# Reading a minibinder interface, side chain by side chain

A tryptophan sits in a loop beside the helices of the target, a coil-containing protein, and offers its broad ring to a helical minibinder of 87 residues.

Target sequence, possibly one domain of the protein: MTPEQKHLEDKLMGVDRNWRGTATNCLYSLESMMRLLDNGVSEYVLKCQVHNMMAWGLGHNAQQAVALAYSMLHNDGTSIPMVRECLVRAISQQKQYIHTLTKED

Starting binder: SLSKEAAEDLVRLARGDISKALMQIEEYLKSGDKFKKKFAKKKLKHLLEEPELREKYLEELEEIDPEVAEEVAEIYERIKEIAEEEV

A model of the two together, with the target as the first chain:
Amino acid sequence: MTPEQKHLEDKLMGVDRNWRGTATNCLYSLESMMRLLDNGVSEYVLKCQVHNMMAWGLGHNAQQAVALAYSMLHNDGTSIPMVRECLVRAISQQKQYIHTLTKED
Amino acid sequence: SLSKEAAEDLVRLARGDISKALMQIEEYLKSGDKFKKKFAKKKLKHLLEEPELREKYLEELEEIDPEVAEEVAEIYERIKEIAEEEV
Repeated sequence: MTPEQKHLEDKLMGVDRNWRGTATNCLYSLESMMRLLDNGVSEYVLKCQVHNMMAWGLGHNAQQAVALAYSMLHNDGTSIPMVRECLVRAISQQKQYIHTLTKED
Repeated sequence: SLSKEAAEDLVRLARGDISKALMQIEEYLKSGDKFKKKFAKKKLKHLLEEPELREKYLEELEEIDPEVAEEVAEIYERIKEIAEEEV
């Protein structure tokens, strides 16, 4: 979210030739987490998996959506459907991000 | 309690995510590139946050697949070791 983090990630896209593959692995992990959520995985597992995915190969918009999901999991009154919507948004944003990366190659 | 299918998905996700993170962190730290090193150090610190949550996660994983839980725990220990080396 911060300008400094955005700057760091932009530099990594320029120096890591496998960044598109990293971004694609993050998409697969998001899709797997959606399946776990739909199958009733525990709140502790969800929190840990969402935490592990933050800031690793996610585009800026997908990262914001995942961070919101993490914050919701820490707050009383948050429903699983709300977390699910954040993950749906994260998946959509990550697909768009990966598409922008394919044009560079 | 989880269904068998969900437990298998969790095992694959847990093993895959943390293994890939460790491999990339090690690659980035060896690269000589200052941006890769900076990112790897941030990721190390991030992965070591929330130790109580991580402990509960490993306990649940242990109940599902003890071999995978041990593997994931060993990877976290390696991450801690690397973080101590990077000061």

All structures and binding changes here come from a computer model's assessment of predicted interfaces, not from measurement. Each variant alters the binder and is compared with the baseline, the best design so far.

## 1. Positions 13 and 46

What happens with p.Leu13Tyr in helix 1 and p.His46Phe in helix 2?

Result: The variant is predicted to bind worse. Binder Tyr13 gains a hydrogen bond to the backbone of target Tyr28 but gives up leucine's contact with target Gln49. Binder Phe46 still lies against target His51 and Met54. Packing on target Trp56 thins, and either change could be responsible.

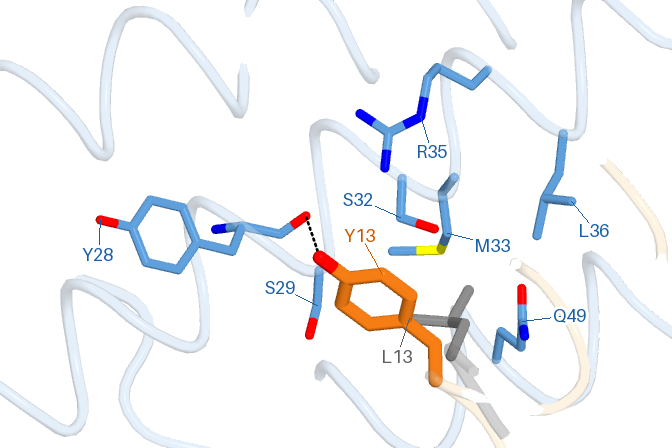
The p.Leu13Tyr change near target Tyr28, Ser29, Ser32 and Gln49, with the old side chain gray, the new one orange and target residues blue. Only one of the repeated predictions is pictured each time, with dashes for its possible hydrogen bonds; the text follows the consensus of the predictions, so the two can differ.

## 2. Positions 36 and 56

How does the binder take p.Lys36Leu in helix 2 with p.Lys56Pro in helix 3?

Result: The pair is predicted to be harmless, with no gain. Binder Leu36 keeps target Val15 and trades target Leu12 and Asp16 for Lys11. Proline can strain a helix, yet it touches target Tyr44 as lysine did.

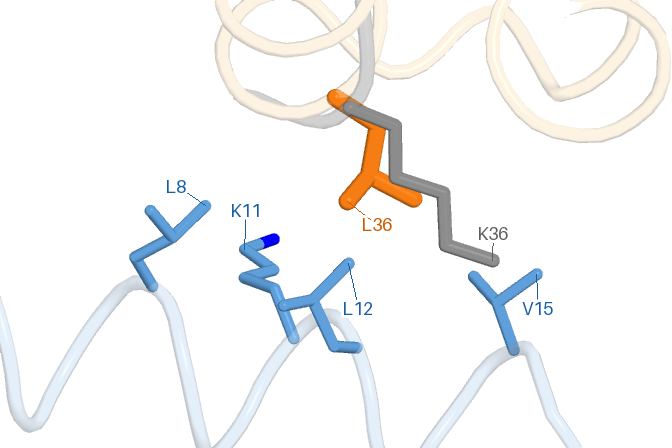
The p.Lys36Leu change near target Lys11, Leu12 and Val15, with the old binder laid onto the new pose.

## 3. Positions 13 and 14

What do p.Leu13Arg and p.Ala14Ser do to helix 1?

Result: Predicted binding is about the same. Binder Arg13 still covers target Ser29 and Ser32 and hydrogen-bonds to Ser29; its long hydrocarbon stem may stand in for leucine. Position 14 only grazes target Gln49, before and after.

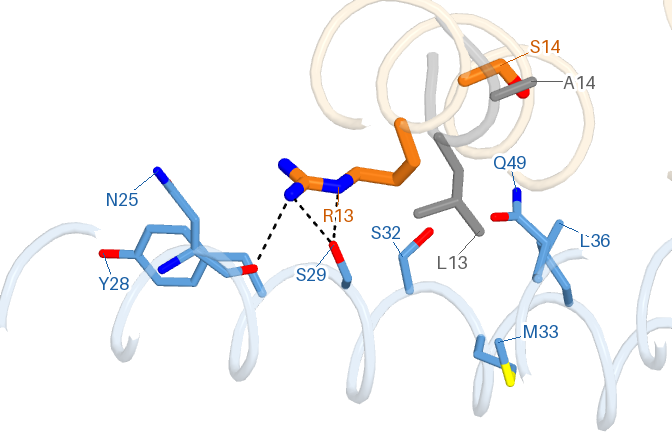
The p.Leu13Arg and p.Ala14Ser changes near target Ser29, Ser32 and Gln49.

## 4. Positions 13 and 47

Suppose we make p.Leu13Glu and, in helix 2, p.Leu47Glu?

Result: This is predicted to be very harmful. The model can no longer place the binder reliably. The leucines lay against target Ser29, Ser32, Gln49 and Asn52, neutral residues that may poorly compensate a buried negative charge.

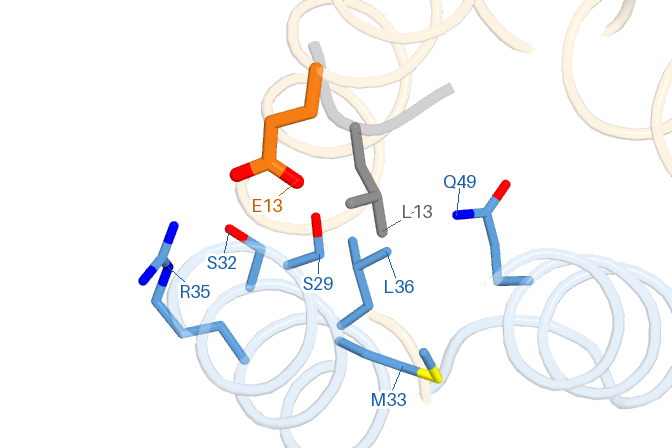
The p.Leu13Glu change near target Ser29, Ser32 and Gln49, with the variant laid onto the earlier pose.

## 5. Positions 9 and 39

What follows from p.Asp9Glu in helix 1 and p.Phe39Glu in helix 2?

Result: The variant is predicted to bind better, and becomes the baseline. Binder Glu9 keeps the salt bridge to target Arg35 and, being longer, also hydrogen-bonds to target Ser32 and touches Leu36. Position 39 abandons target Leu8, Leu12, Trp19 and Trp56 without finding a lasting partner. The extra reach at position 9 is a plausible explanation, though this pair cannot establish it.

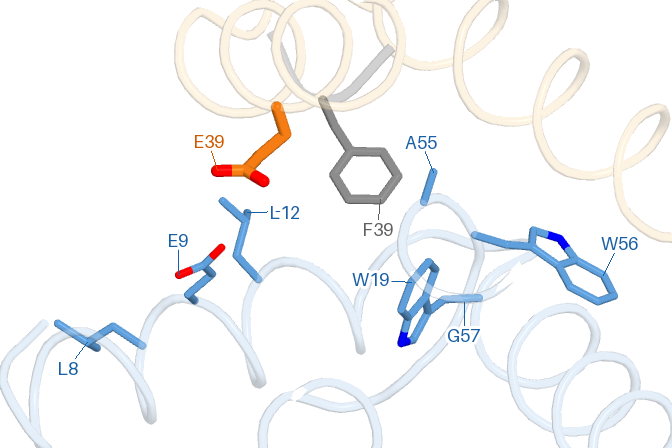
The p.Phe39Glu change near target Leu8, Leu12, Trp19 and Trp56.

## 6. Positions 6 and 33

Does it matter if we add p.Ala6Ser in helix 1 and p.Asp33Ser in the following loop?

Result: Together they are predicted to be helpful, and both are kept. Position 6 still only brushes target Leu36 and Asn39, and position 33 has no consistent partner before or after. The contacts do not explain the gain.

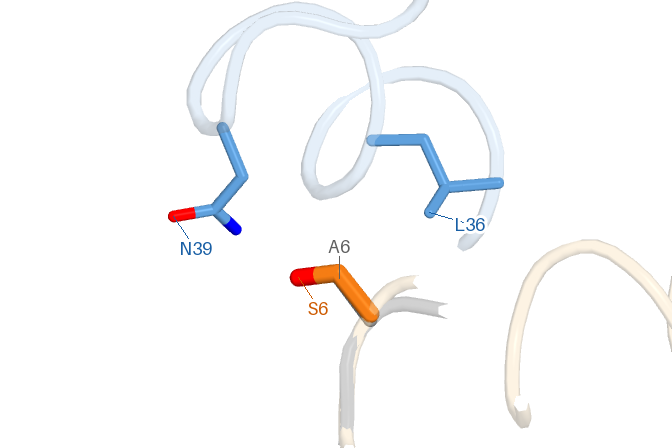
The p.Ala6Ser change near target Leu36 and Asn39.

## 7. Position 24

What about p.Gln24Glu alone, in helix 1?

Result: Binding is predicted to be better, so this is the new baseline. Glutamate rests on target Trp56 as glutamine did. Elsewhere, binder Glu27 gains a salt bridge to target Arg17, binder Tyr28 meets target Lys6, and binder Asp17 forms a backbone hydrogen bond to target Trp56. The benefit may come from this resettling.

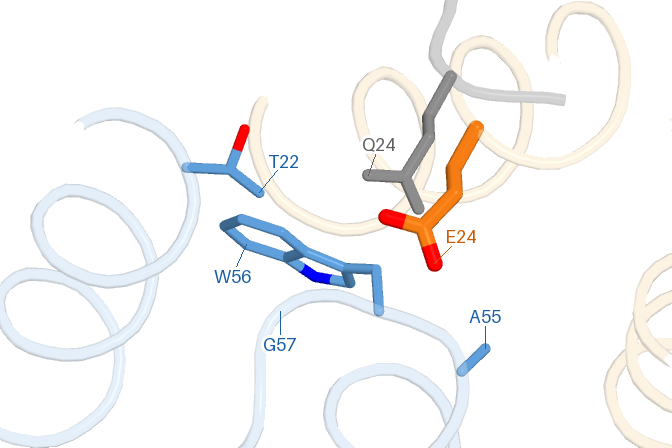
The p.Gln24Glu change near target Thr22, Ala55 and Trp56.

## 8. Positions 17 and 39

How do p.Asp17Met in helix 1 and p.Glu39Ile fare?

Result: They are predicted to be very harmful. Binder Met17 spreads across target Ser29, Gln49, Asn52, Met53 and Trp56, but loses aspartate's hydrogen bonds to Ser29 and Trp56. Binder Glu39, which by now pairs with target Lys6, gives way to an unpartnered isoleucine. Added packing apparently cannot replace those polar links.

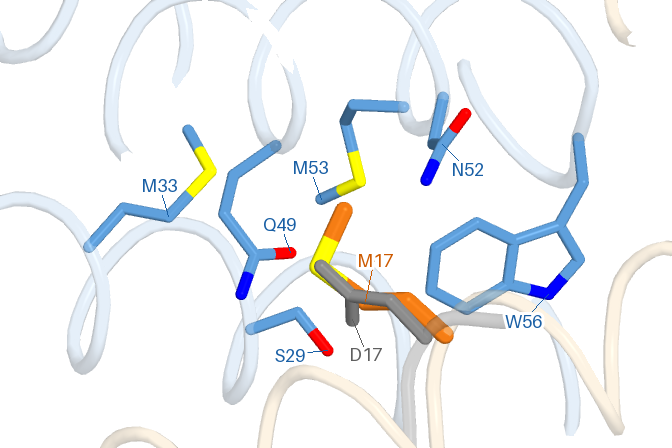
The p.Asp17Met change near target Ser29, Gln49, Met53 and Trp56.

## 9. Positions 39 and 50

And p.Glu39Phe, with p.Glu50Asp in the loop after helix 2?

Result: The variant is predicted to bind much worse. The restored phenylalanine only skims target Met1 and Lys6, recovering none of its original packing and losing the salt bridge. Position 50 stays marginal, near target Tyr70 and His74. The lost charge pair is a likely, though unisolated, cause.

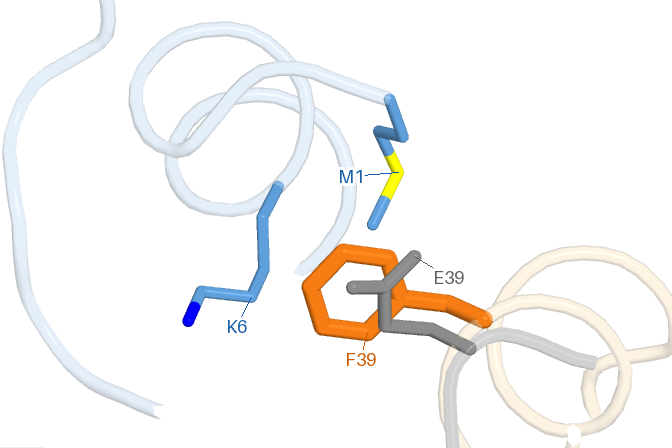
The p.Glu39Phe change near target Met1 and Lys6.

## 10. Positions 28 and 47

What comes of p.Tyr28Gln in helix 1 together with p.Leu47Gln?

Result: Much worse binding is predicted. Position 28 lets go of target Lys6 and Arg17, while position 47 loosens from target Asn52 and Ala55. Flexible amides probably pack less well here than the ring and leucine they replace.

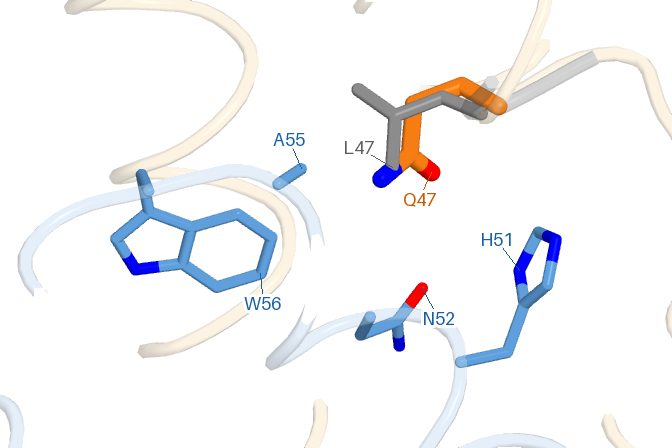
The p.Leu47Gln change near target His51, Asn52 and Ala55.

## 11. Position 49

What is the effect of p.Glu49Asn, in the loop after helix 2?

Result: It is predicted to be harmless, but no better. Packing against target His51 becomes a hydrogen bond. Binder Glu39 meanwhile loses its salt bridge to target Lys6, so that bridge alone seems not to decide the outcome.

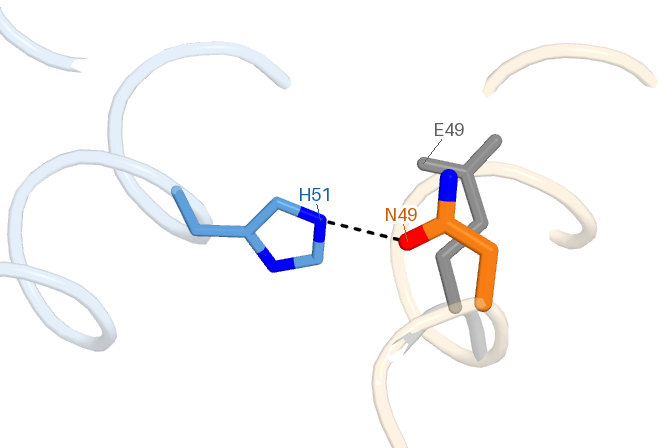
The p.Glu49Asn change beside target His51.

## 12. Positions 20 and 36

Where do p.Lys20Asn in helix 1 and p.Lys36Leu leave us?

Result: Predicted binding holds level, and the baseline stays. Binder Asn20 remains on target Trp56. Position 36 exchanges salt bridges with target Glu9 and Asp10 for packing on target Met1, Lys6 and Glu9. It also sheds a like charge near target Arg17, so gains and losses may cancel.

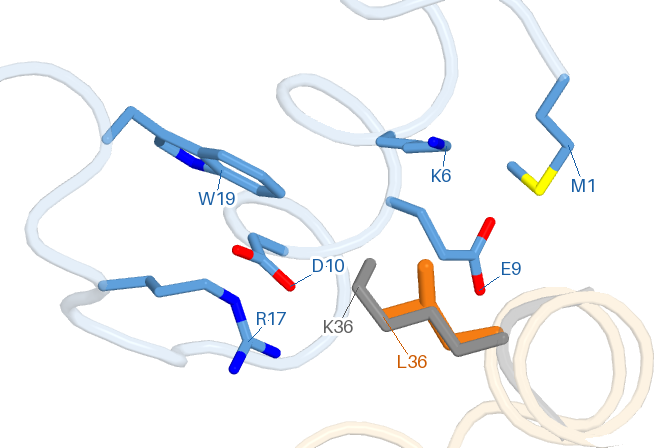
The p.Lys36Leu change near target Met1, Lys6, Glu9, Asp10 and Arg17.

## 13. Position 9

What does p.Glu9Asp do on its own?

Result: The change is predicted to be harmful. Aspartate hardly reaches target Arg35 and Leu36, and both the salt bridge and the hydrogen bond to target Ser32 disappear. Charge is unchanged, which points to length as the advantage of binder Glu9.

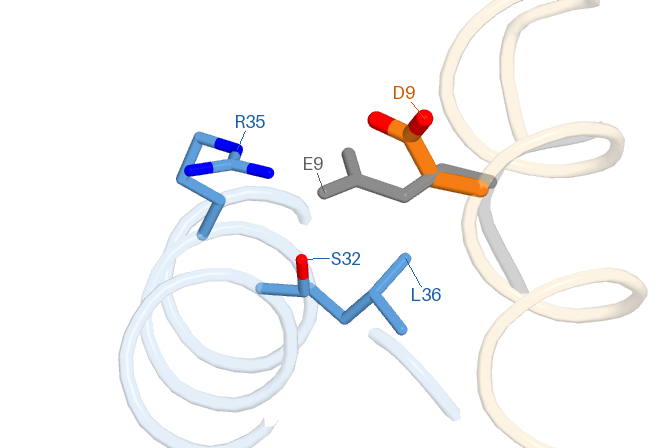
The p.Glu9Asp change near target Ser32, Arg35 and Leu36.

## 14. Positions 10 and 20

How does helix 1 respond to p.Leu10Gln and p.Lys20Thr?

Result: The pair is predicted to bind much worse. Position 10 still touches target Leu36 and Val45, and position 20 target Trp56, so the contacts leave this unexplained. An amide may suit that nonpolar patch poorly, or branched threonine may weaken the helix.

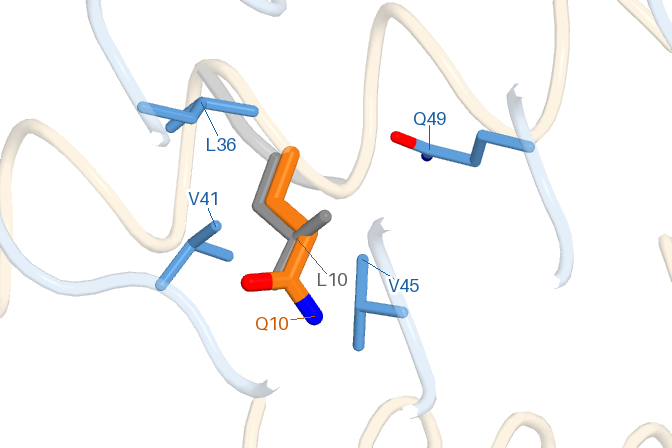
The p.Leu10Gln change near target Leu36, Val41 and Val45.

## 15. Position 14

What if helix 1 carries only p.Ala14Gly?

Result: This is predicted to be very harmful. Both residues scarcely meet target Gln49, but binder Asp17 loses its backbone bond to target Trp56 and bonds to Gln49 instead. Serine was tolerated here, so glycine's flexibility may unsettle the helix.

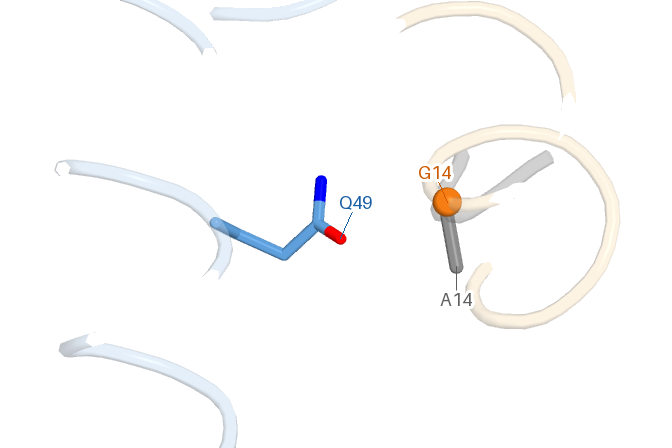
The p.Ala14Gly change beside target Gln49.

## 16. Positions 2 and 21

What do we get from p.Leu2Arg near the N terminus and p.Ala21Tyr in helix 1?

Result: Binding is predicted to be much worse. Position 2 loses its faint touch around target Val41. Binder Tyr21 keeps target Trp56 and adds Asn52, but binder Leu13, Asp17 and Glu27 all lose contacts. The large ring may push helix 1 out of place.

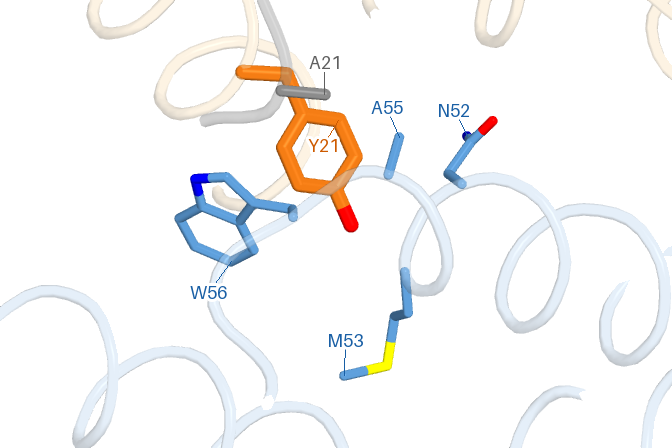
The p.Ala21Tyr change near target Asn52, Met53 and Trp56.

## 17. Positions 36 and 76

How about p.Lys36Asn with p.Tyr76Leu in helix 4?

Result: The combination is predicted to be very harmful, leaving no dependable binding arrangement. Binder Lys36 had paired with target Glu9 and Asp10, and binder Tyr76 had hydrogen-bonded to target Asn52. Leucine was tolerated at position 36, which casts suspicion on losing the tyrosine, though asparagine could also contribute.

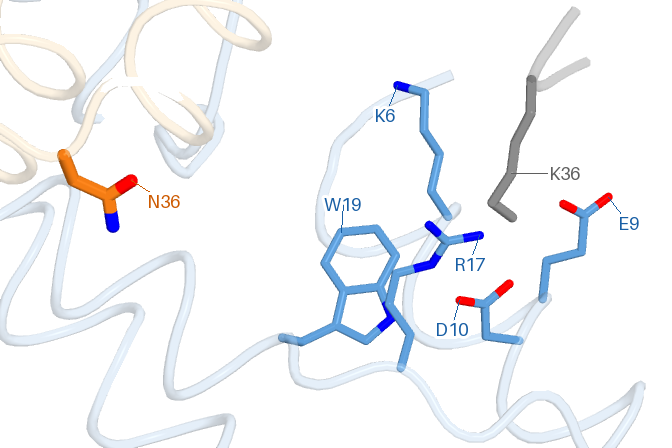
The p.Lys36Asn change near target Glu9, Asp10 and Arg17, with the variant laid onto the earlier pose.

## 18. Position 28

What does p.Tyr28Val do by itself?

Result: The variant is predicted to bind much worse. Valine does not reach target Lys6 or Arg17, and binder Glu39 also loses Lys6. Like glutamine, it lacks the aromatic face that probably suits these long, positive side chains.

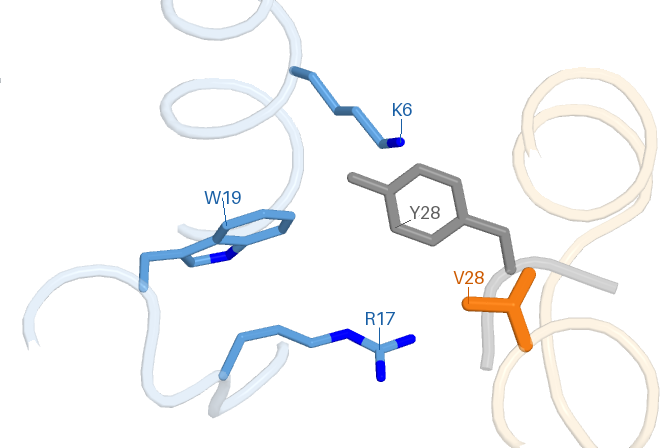
The p.Tyr28Val change near target Lys6, Arg17 and Trp19.

## What this target wants

The best design is variant 7, carrying p.Ala6Ser, p.Asp9Glu, p.Gln24Glu, p.Asp33Ser and p.Phe39Glu. It is predicted to bind far better than the start, with a confidently modelled interface.

Final binder: SLSKESAEELVRLARGDISKALMEIEEYLKSGSKFKKKEAKKKLKHLLEEPELREKYLEELEEIDPEVAEEVAEIYERIKEIAEEEV

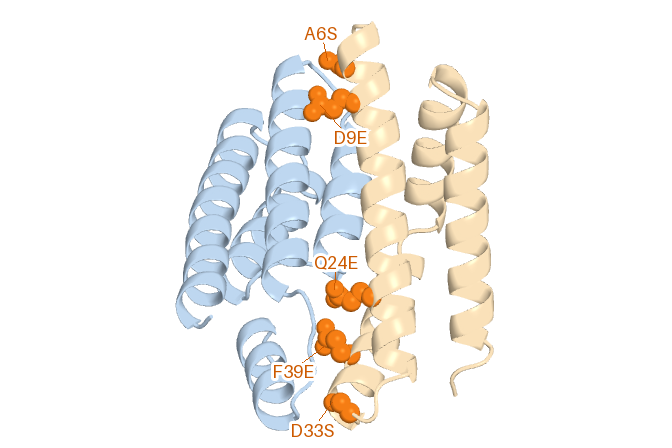
The whole final complex, with the target pale blue, the binder pale orange and side chains that differ from the start as orange spheres.

On their own evidence, single changes show that the predictions favor glutamate at binder position 9, long enough to reach target Arg35 and Ser32; glutamate at 24, beside target Trp56; and tyrosine at 28, against target Lys6 and Arg17. They disfavor glycine at 14.

Paired changes suggest, less firmly, keeping binder Leu10 on target Leu36 and Val45, leucine or arginine at 13, Asp17 bonded to target Ser29 and Trp56, and a small residue at 21. They also favor binder Glu39 facing target Lys6, with binder Leu47 and Tyr76 at target Asn52. Binder positions 20, 36, 49 and 56 each tolerate at least one alternative.

The predictions argue against shortening the side chains at 9 and 28, trading the packing leucines for glutamate or glutamine, and adding bulk that disturbs how helix 1 sits against target Trp56.